The target is an MSP domain-containing protein from Tetrapoda.

Target sequence: MAKVEQVQSLEPQHELKFKGPFTDVVTTNLKLGNPSDQNVCFKVKTTAPHRYCVRPNSGIINVGTSINVSVMLQSFDYDPNEKSKHKFMVQSMFAPTVTSDMEALWKEAKPDDLMDSMNLPSYCHNSDIFLSILTTLGILST

Starting binder sequence: SLTEQFKNLDSLDEEGKIRFLRNIVESERFLGAQKKGKEVYLYFRENEKTIVRFKIYRKDGELVVEEKTEPAN

This is the structural model for those sequences.
């Protein structure tokens, strides 16, 4: 149960999108901002940790600054018939100005210290989906 | 509306059809697509809490477009 309202901002605000082809790693970016008057520490979690590499996956955002989080989707066999929806969760709390021991900070955190998590679904589409639409619907003449 | 534009795809020449669909899949609100047999599903962000799904297929040679609002989760 979170008792602290989320103070961080997200860009993009509603979802992460990954555009294929998915034969190599596809990277998208998430900007985490801290418009509050206190430092904020964060963790980024995913429902599919074997599919994504998140860099950095944790850290501190100083007052009035932002940080870029690279979200790297590992290659996979994209299947347009499969509905695949993963999501990312950003867990946050206020932090002291300087700390070198983030693990201790998170271990000592009480449930009341945690902000409401920010949740972002992720979506994938192949760059070749256009051709698939054309052929499936019989739109191109022969 | 997007529904009407999809329904009228057959009235466009090939270049128009290609341009329209490319603009659709490259638009900011486009989230993705699914293909289920002869049906295509397209998903767009409508607002913070909802998405809109278009189900598109042919019936008796005519394009049928069914629009549905769904929760974004």
């Amino acid at each position: 149960m979170a008792k602290v309202e989320q103070v961080q901002s997200l860009e993009p605000q509603h979802e992460l999108k990954f555009k294929g082809p998915f034969t190599d790693v596809v990277t998208t970016n998430l900007k985490l901002g801290n418009p509050s008057d206190q430092n904020v520490c964060f963790k980024v979690k995913t429902t599919a940790p074997h599919r994504y590499c998140v860099r950095p996956n944790s850290g501190i955002i100083n007052v009035g600054t932002s940080i870029n989080v690279s979200v790297m989707l590992q290659s996979f066999d994209y299947d347009p018939n499969e509905k695949s929806k993963h999501k990312f969760m950003v867990q946050s709390m206020f932090a002291p100005t300087v700390t070198s021991d983030m693990e201790a900070l998170w271990k000592e955190a009480k449930p009341d210290d945690l902000m409401d998590s920010m949740n972002l679904p992720s979506y994938c589409h192949n760059s070749d989906i256009f051709l698939s639409i054309l052929t499936t619907l019989g739109i191109l003449s022969t | 509306s997007l529904t009407e534009q999809f329904k009228n795809l057959d009235s466009l020449d090939e270049e128009g059809k290609i341009r329209f669909l490319r603009n659709i899949v490259e638009s900011e609100r486009f989230l993705g697509a699914q293909k289920k047999g002869k049906e295509v599903y397209l998903y767009f962000r409508e607002n913070e809490k909802t998405i809109v799904r278009f189900k598109i297929y042919r019936k008796d040679g005519e394009l049928v477009v069914e629009e549905k609002t769904e929760p974004a989760n």

All structures and binding effects described here come from prediction, and none has been measured.

## Variant 1

Problem: What does E48Q+R58M, in a loop and the third strand, do to the starting binder?

Solution: Predicted affinity increases greatly. The starting design has no reliable placement on the target, but now binder Gln48 rests against target His14 and binder Met58 grazes target Leu137. Exchanging a charged arginine for methionine plausibly suits this hydrophobic patch, although either substitution could be responsible. This variant becomes the parent sequence.

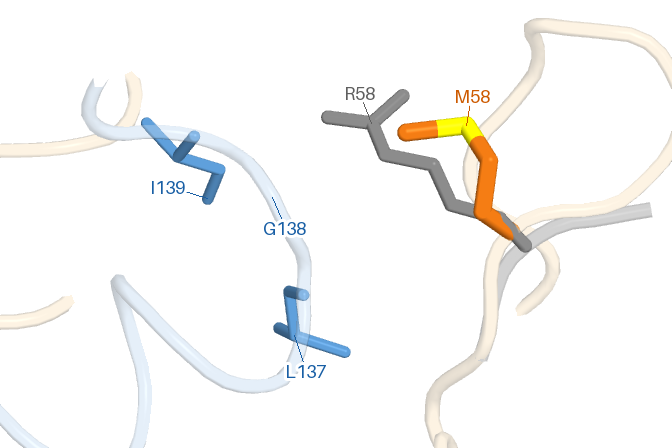
R58M beside target Leu137, Gly138 and Ile139, with the old side chain gray, the new one orange and target residues blue, as in all close-ups. Only one of the repeated predictions is pictured each time, with dashes for its possible hydrogen bonds; the description keeps to bonds found in a majority of the models.

## Variant 2

Problem: Both substitutions in Y43H+R45K lie on the second strand. How does the pair fare?

Solution: The variant is predicted to bind far more weakly. In the parent sequence, Tyr43 lies against target Lys83, while Arg45 contacts target His14 and forms a salt bridge with target Glu15. The variant has no dependable binding mode. Lysine keeps the charge but lacks arginine's broad, flat tip, and histidine is smaller than tyrosine, so either change might loosen the fit.

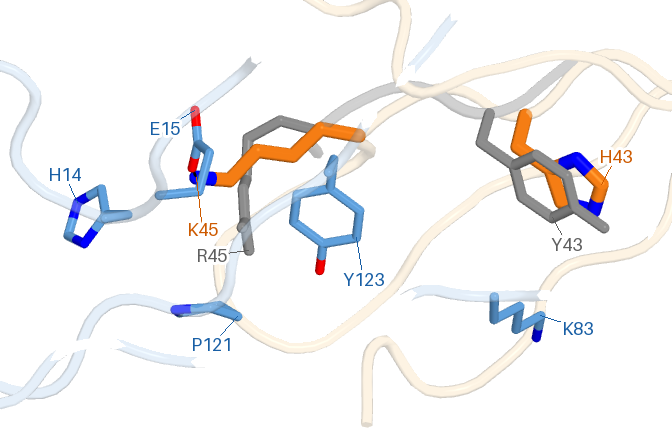
Y43H+R45K with target His14, Glu15 and Lys83.

## Variant 3

Problem: What follows from A33T, a small enlargement on the first strand?

Solution: It is expected to help greatly. Binder Ala33 touches target Ile129, whereas Thr33 meets target Phe130. Elsewhere, binder Glu14 gains a hydrogen bond to the backbone of target Ser141, and binder Lys17 moves from target Ile139 to Leu140, though some other contacts disappear. Branched threonine suits strands and may seat the binder better against the target helix. A33T joins the parent sequence.

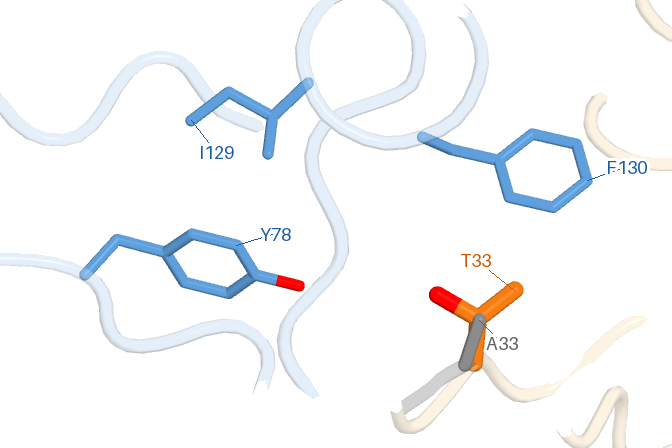
A33T near target Tyr78, Ile129 and Phe130.

## Variant 4

Problem: How does the binder respond to F30W+K35M, in a loop and the first strand?

Solution: Predicted affinity decreases sharply. Binder Trp30 keeps phenylalanine's contacts with target Lys17 and His125 and adds target Ile129. Binder Met35 touches target Pro80, Ile129, Ser132 and Thr136, but loses lysine's backbone hydrogen bond with Pro80 and its contact with Ile133. The binder shifts, and its Lys17 and Ile18 leave target Leu140. The new contacts apparently fail to compensate for the displacement.

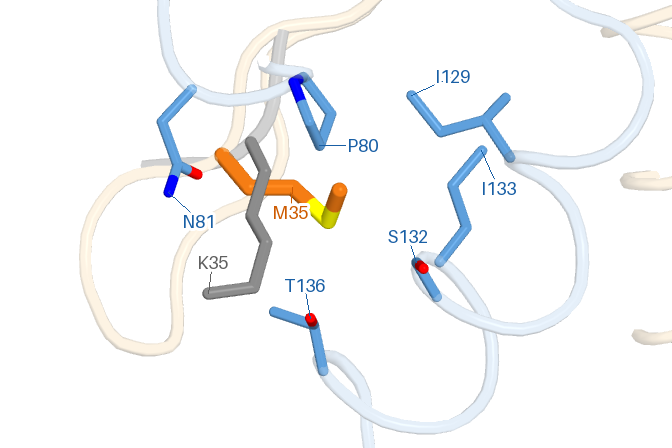
K35M among target Pro80, Ile129, Ser132, Ile133 and Thr136.

## Variant 5

Problem: What happens with M58R+L63F, on the third and fourth strands?

Solution: The pair is expected to hurt badly. Met58 and Leu63 of the parent sequence both lean on target Ile139, and the variant has no reliable placement. Returning a charge to this greasy patch is a plausible cause, since the starting design also has Arg58, but the bulkier phenylalanine may contribute.

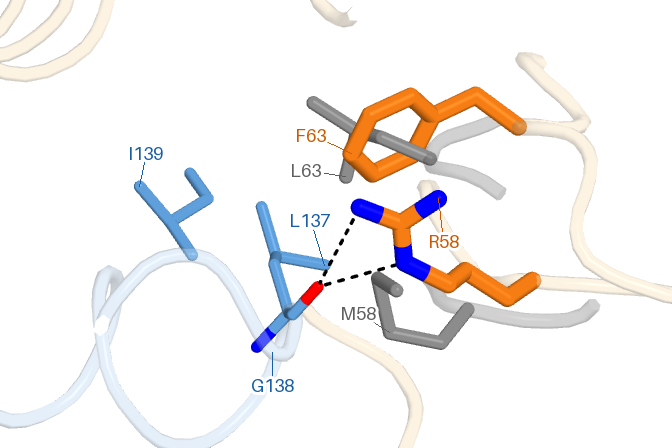
M58R+L63F by target Leu137, Gly138 and Ile139.

## Variant 6

Problem: V40L+R45E lengthens one side chain on the second strand and reverses the charge of another. What results?

Solution: Much weaker binding is predicted, with no convincing arrangement of the complex. Binder Val40 normally fits against target Phe130 and Leu134, where leucine may be too long. Glutamate at binder position 45 would also face target Glu15, turning an attraction into a likely repulsion.

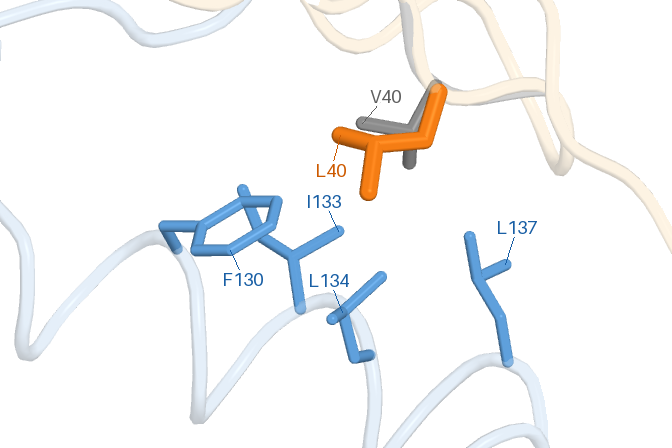
V40L, with the variant laid onto the earlier design's pose, near target Phe130, Ile133, Leu134 and Leu137.

## Variant 7

Problem: What is the effect of the larger side chains in F30W+L42F?

Solution: The binder is predicted to bind far more weakly and cannot be placed with confidence. In the parent sequence, Phe30 lies against target His125 and Leu42 against target Phe130. Enlarging both may overcrowd this surface. Both variants containing F30W fare poorly, but neither tests it alone.

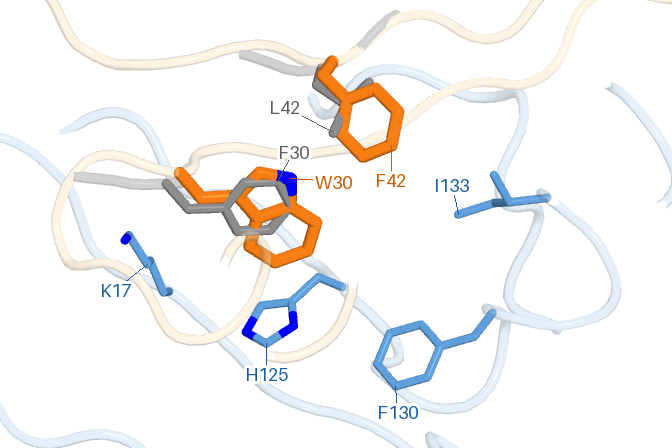
F30W+L42F with target Lys17, His125, Phe130 and Ile133.

## Variant 8

Problem: What does a single charge reversal, E14K, do in the second helix?

Solution: Predicted affinity decreases steeply. Binder Glu14 hydrogen-bonds to target Ser141, including its backbone, while Lys14 only brushes target Ile139 and Leu140. The binder shifts, and its Lys17 and Ile18 lose target Leu140. Lysine cannot accept hydrogen bonds as a carboxylate does, so the substitution probably releases an anchor near the end of the target chain.

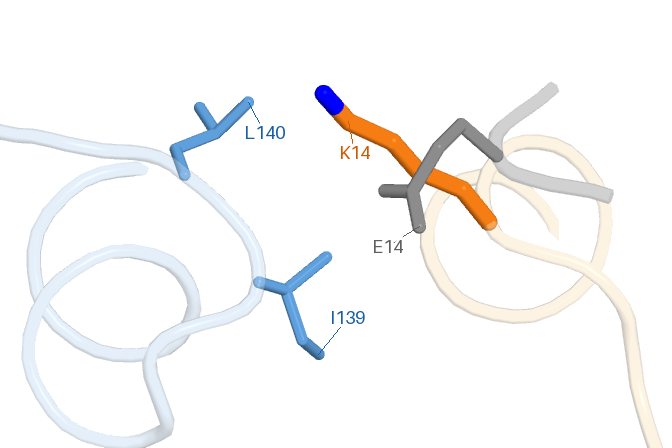
E14K, with the old binder laid onto the new pose, beside target Ile139 and Leu140.

## Variant 9

Problem: Does shortening a loop side chain with Q48T matter?

Solution: Predicted affinity is essentially unchanged. Binder Thr48 touches target His14 just as glutamine does, and binder Gln34 gains a contact with target Glu82 without evident benefit. Either neutral polar residue seems adequate here. The parent sequence keeps Gln48.

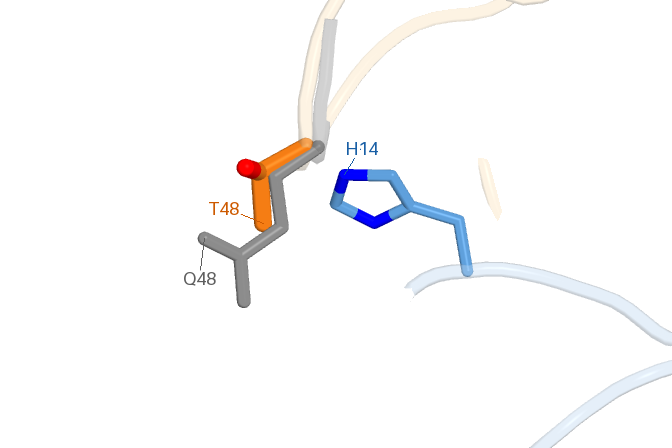
Q48T next to target His14.

## Variant 10

Problem: How does R22L+N73D, in the second helix and at the binder's last residue, compare with the parent sequence?

Solution: It is predicted to bind more tightly. Binder Arg22 forms a salt bridge with target Asp128 and touches target Leu131; Leu22 keeps only the latter contact. Binder Asp73 skims target Tyr123, where asparagine has no steady contact. Leucine favors helices and matches its hydrophobic neighbor, which may outweigh an exposed salt bridge, though the credit cannot be divided. Both substitutions enter the parent sequence.

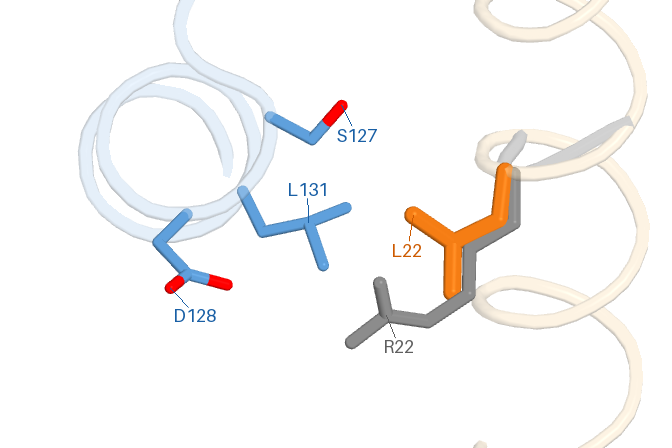
R22L near target Ser127, Asp128 and Leu131.

## Variant 11

Problem: What comes of E39R+I51T, on the second and third strands?

Solution: The pair is expected to make little difference. Neither original residue steadily contacts the target. Binder Arg39 just reaches target Leu137, and Thr51 stays clear. Binder Asp73 gains contacts with target Pro121 and Tyr123, to no apparent advantage. Positions 39 and 51 seem peripheral, and the parent sequence stays as it is.

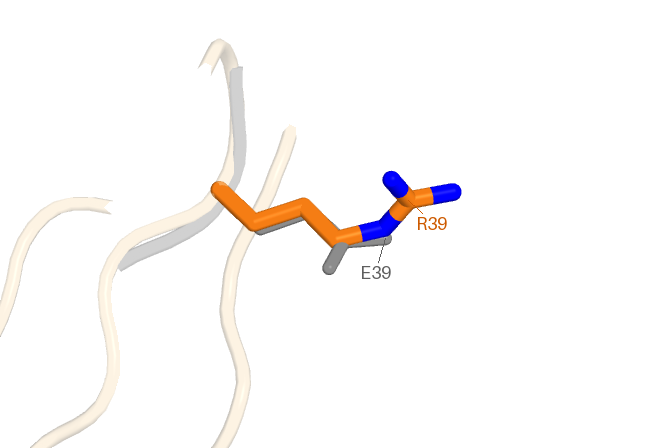
E39R, with no target residue close enough to be drawn.

## Variant 12

Problem: What happens when K17Q removes a charge from the binder's second helix?

Solution: Predicted affinity decreases greatly. Binder Lys17 lies against target Leu140, whereas Gln17 meets target Leu134 in a shifted complex. Binder Leu9 and Asp10 reach target Ile139, but binder Glu14 loses its hydrogen bonds to target Ser141. Lysine's long hydrocarbon stem may help hold the target's tail where Glu14 can engage it.

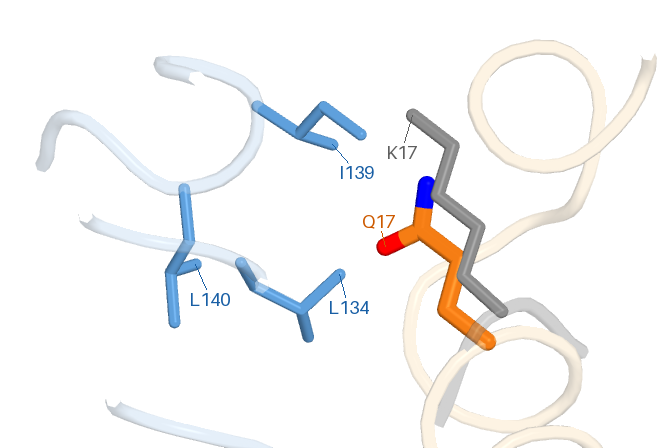
K17Q among target Leu134, Ile139 and Leu140.

## Variant 13

Problem: How do the arginines of K35R+E39R fare on the first and second strands?

Solution: The variant is predicted to bind about as tightly as the parent sequence. Binder Arg35 preserves lysine's backbone hydrogen bond with target Pro80 and its contact with target Ile133, while binder Arg39 again grazes target Leu137. A long, positive side chain appears to serve at position 35 in either form. Neither substitution is kept.

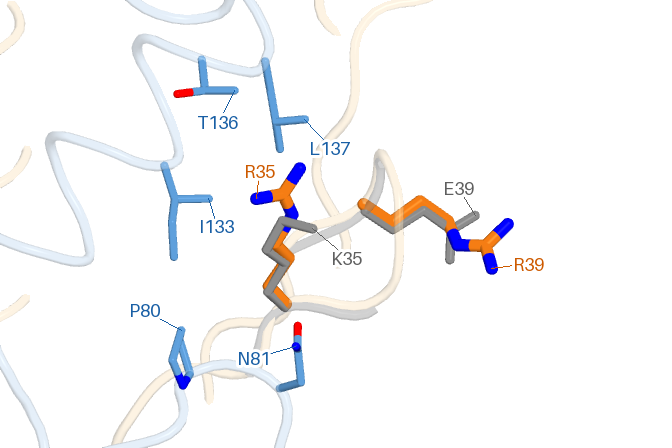
K35R+E39R near target Pro80, Ile133 and Leu137.

## Variant 14

Problem: What does R45H do on its own in the second strand?

Solution: It is expected to hurt severely. Binder His45 hydrogen-bonds to target Glu15, but arginine's salt bridge and its contact with target His14 are gone. Histidine is shorter and mostly uncharged, so reach and charge probably both matter. This isolated result also makes the loss of Arg45 a stronger suspect in variants 2 and 6.

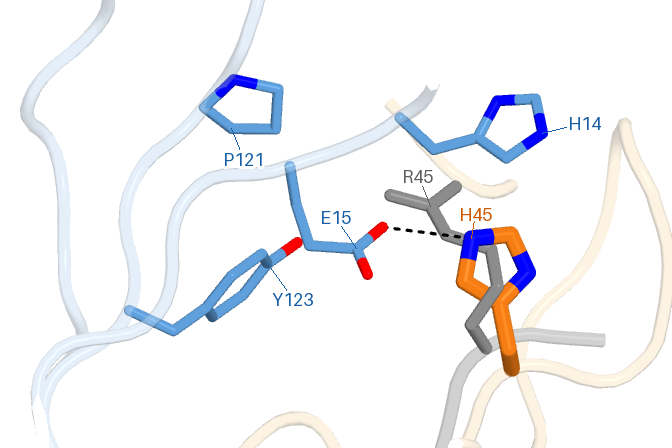
R45H with target His14, Glu15, Pro121 and Tyr123.

## Variant 15

Problem: What is the outcome of I18M+K35H, in the second helix and first strand?

Solution: Far weaker binding is predicted. Binder Ile18 sits against target Leu140, while Met18 makes only glancing contacts with target Phe130, Leu131, Leu134 and Leu140. Binder His35 retains lysine's interactions and adds others, including a hydrogen bond to target Thr136. However, binder Lys17 and Leu21 both lose target Leu140, and Leu21 also loses Phe130. The cost may lie in this loosened hydrophobic cluster.

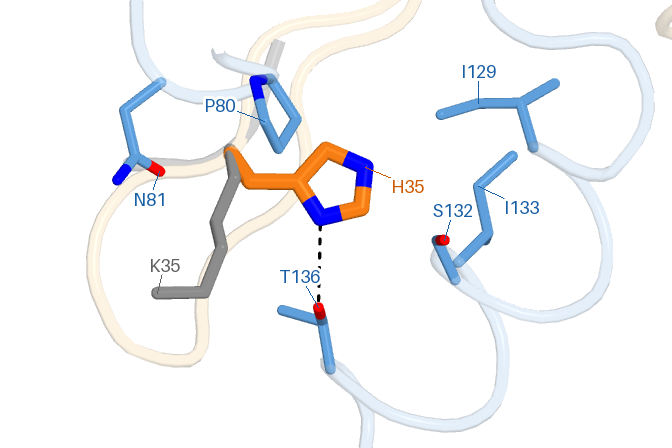
K35H among target Pro80, Ser132, Ile133 and Thr136.

## Variant 16

Problem: What happens when the helix substitution has a different partner, in I18M+L63F?

Solution: Predicted affinity again decreases by a wide margin. Binder Met18 contacts target Leu134 instead of Leu140. Binder Phe63 keeps leucine's contact with target Ile139, and binder Glu70 gains a salt bridge with target Lys83. Flexible methionine may support Leu140 less well than branched isoleucine, but neither substitution is tested alone.

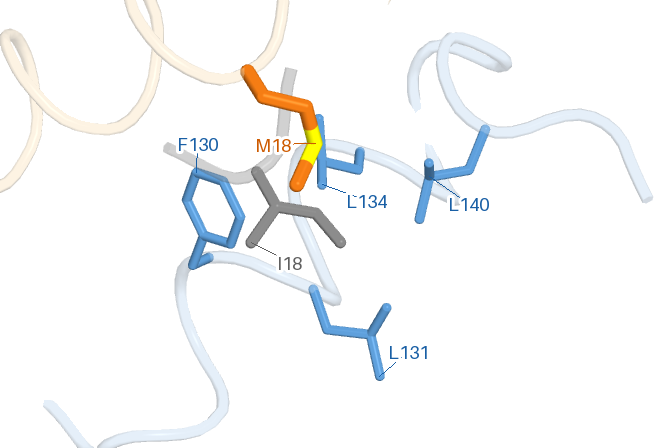
I18M near target Phe130, Leu131, Leu134 and Leu140.

## Variant 17

Problem: How does the binder fare when E14I+R45T removes charges from the second helix and second strand?

Solution: The pair is expected to hurt greatly, and no trustworthy complex emerges. Binder Ile14 has no side-chain group to hydrogen-bond with target Ser141, and binder Thr45 cannot form a salt bridge with target Glu15. The result agrees with the single substitutions at both positions.

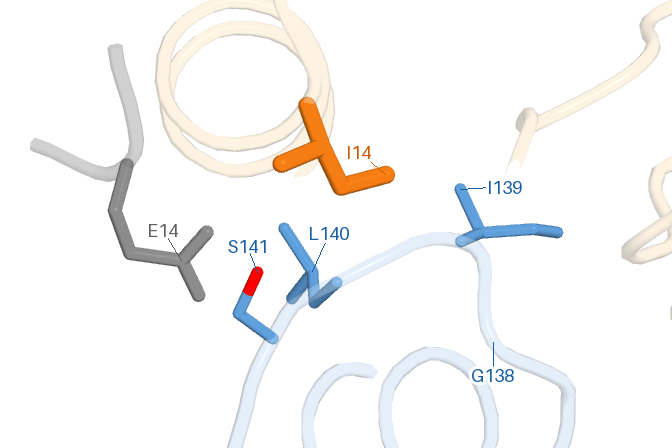
E14I, with the variant laid onto the earlier design's pose, beside target Ile139, Leu140 and Ser141.

## What the target wants

The best design is variant 10, which carries R22L+A33T+E48Q+R58M+N73D. It has a confidently modelled interface and is predicted to bind far more tightly than the starting design.

Final binder sequence: SLTEQFKNLDSLDEEGKIRFLLNIVESERFLGTQKKGKEVYLYFRENQKTIVRFKIYMKDGELVVEEKTEPAD

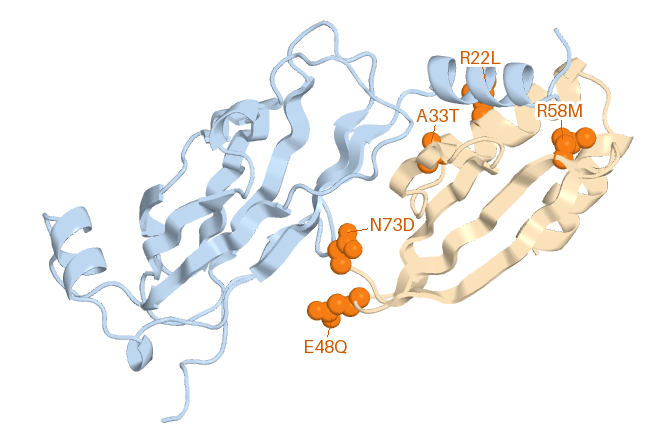
The whole final complex, with the target pale blue, the binder pale orange and side chains that differ from the start as orange spheres.

The predictions favor a closely fitted, largely hydrophobic surface against the target's last helix and tail. Binder Leu21, Val25, Thr33, Val40 and Leu42 surround target Phe130, with threonine clearly preferred to alanine at 33. Binder Leu22 meets target Leu131, and binder Ile56, Met58 and Leu63 cover target Ile139. Binder Ile18 and the stem of Lys17 support target Leu140.

Around this core, the predictions favor specific polar partners: binder Glu14 to accept hydrogen bonds from target Ser141, and binder Arg45 to pair with target Glu15. Binder position 35, whose backbone bonds to target Pro80, accommodates lysine or arginine. Glutamine or threonine serves at 48, and positions 39 and 51 appear tolerant.

The clearest changes to avoid are E14K, K17Q and R45H, each strongly unfavorable alone in the predictions. Arginine at 58, methionine at 18 and larger residues at 30, 40, 42 or 63 also warrant caution, although that evidence comes from paired substitutions. Extra contacts elsewhere do not make up for a disturbed hold on target Leu140 and Ser141 in these models.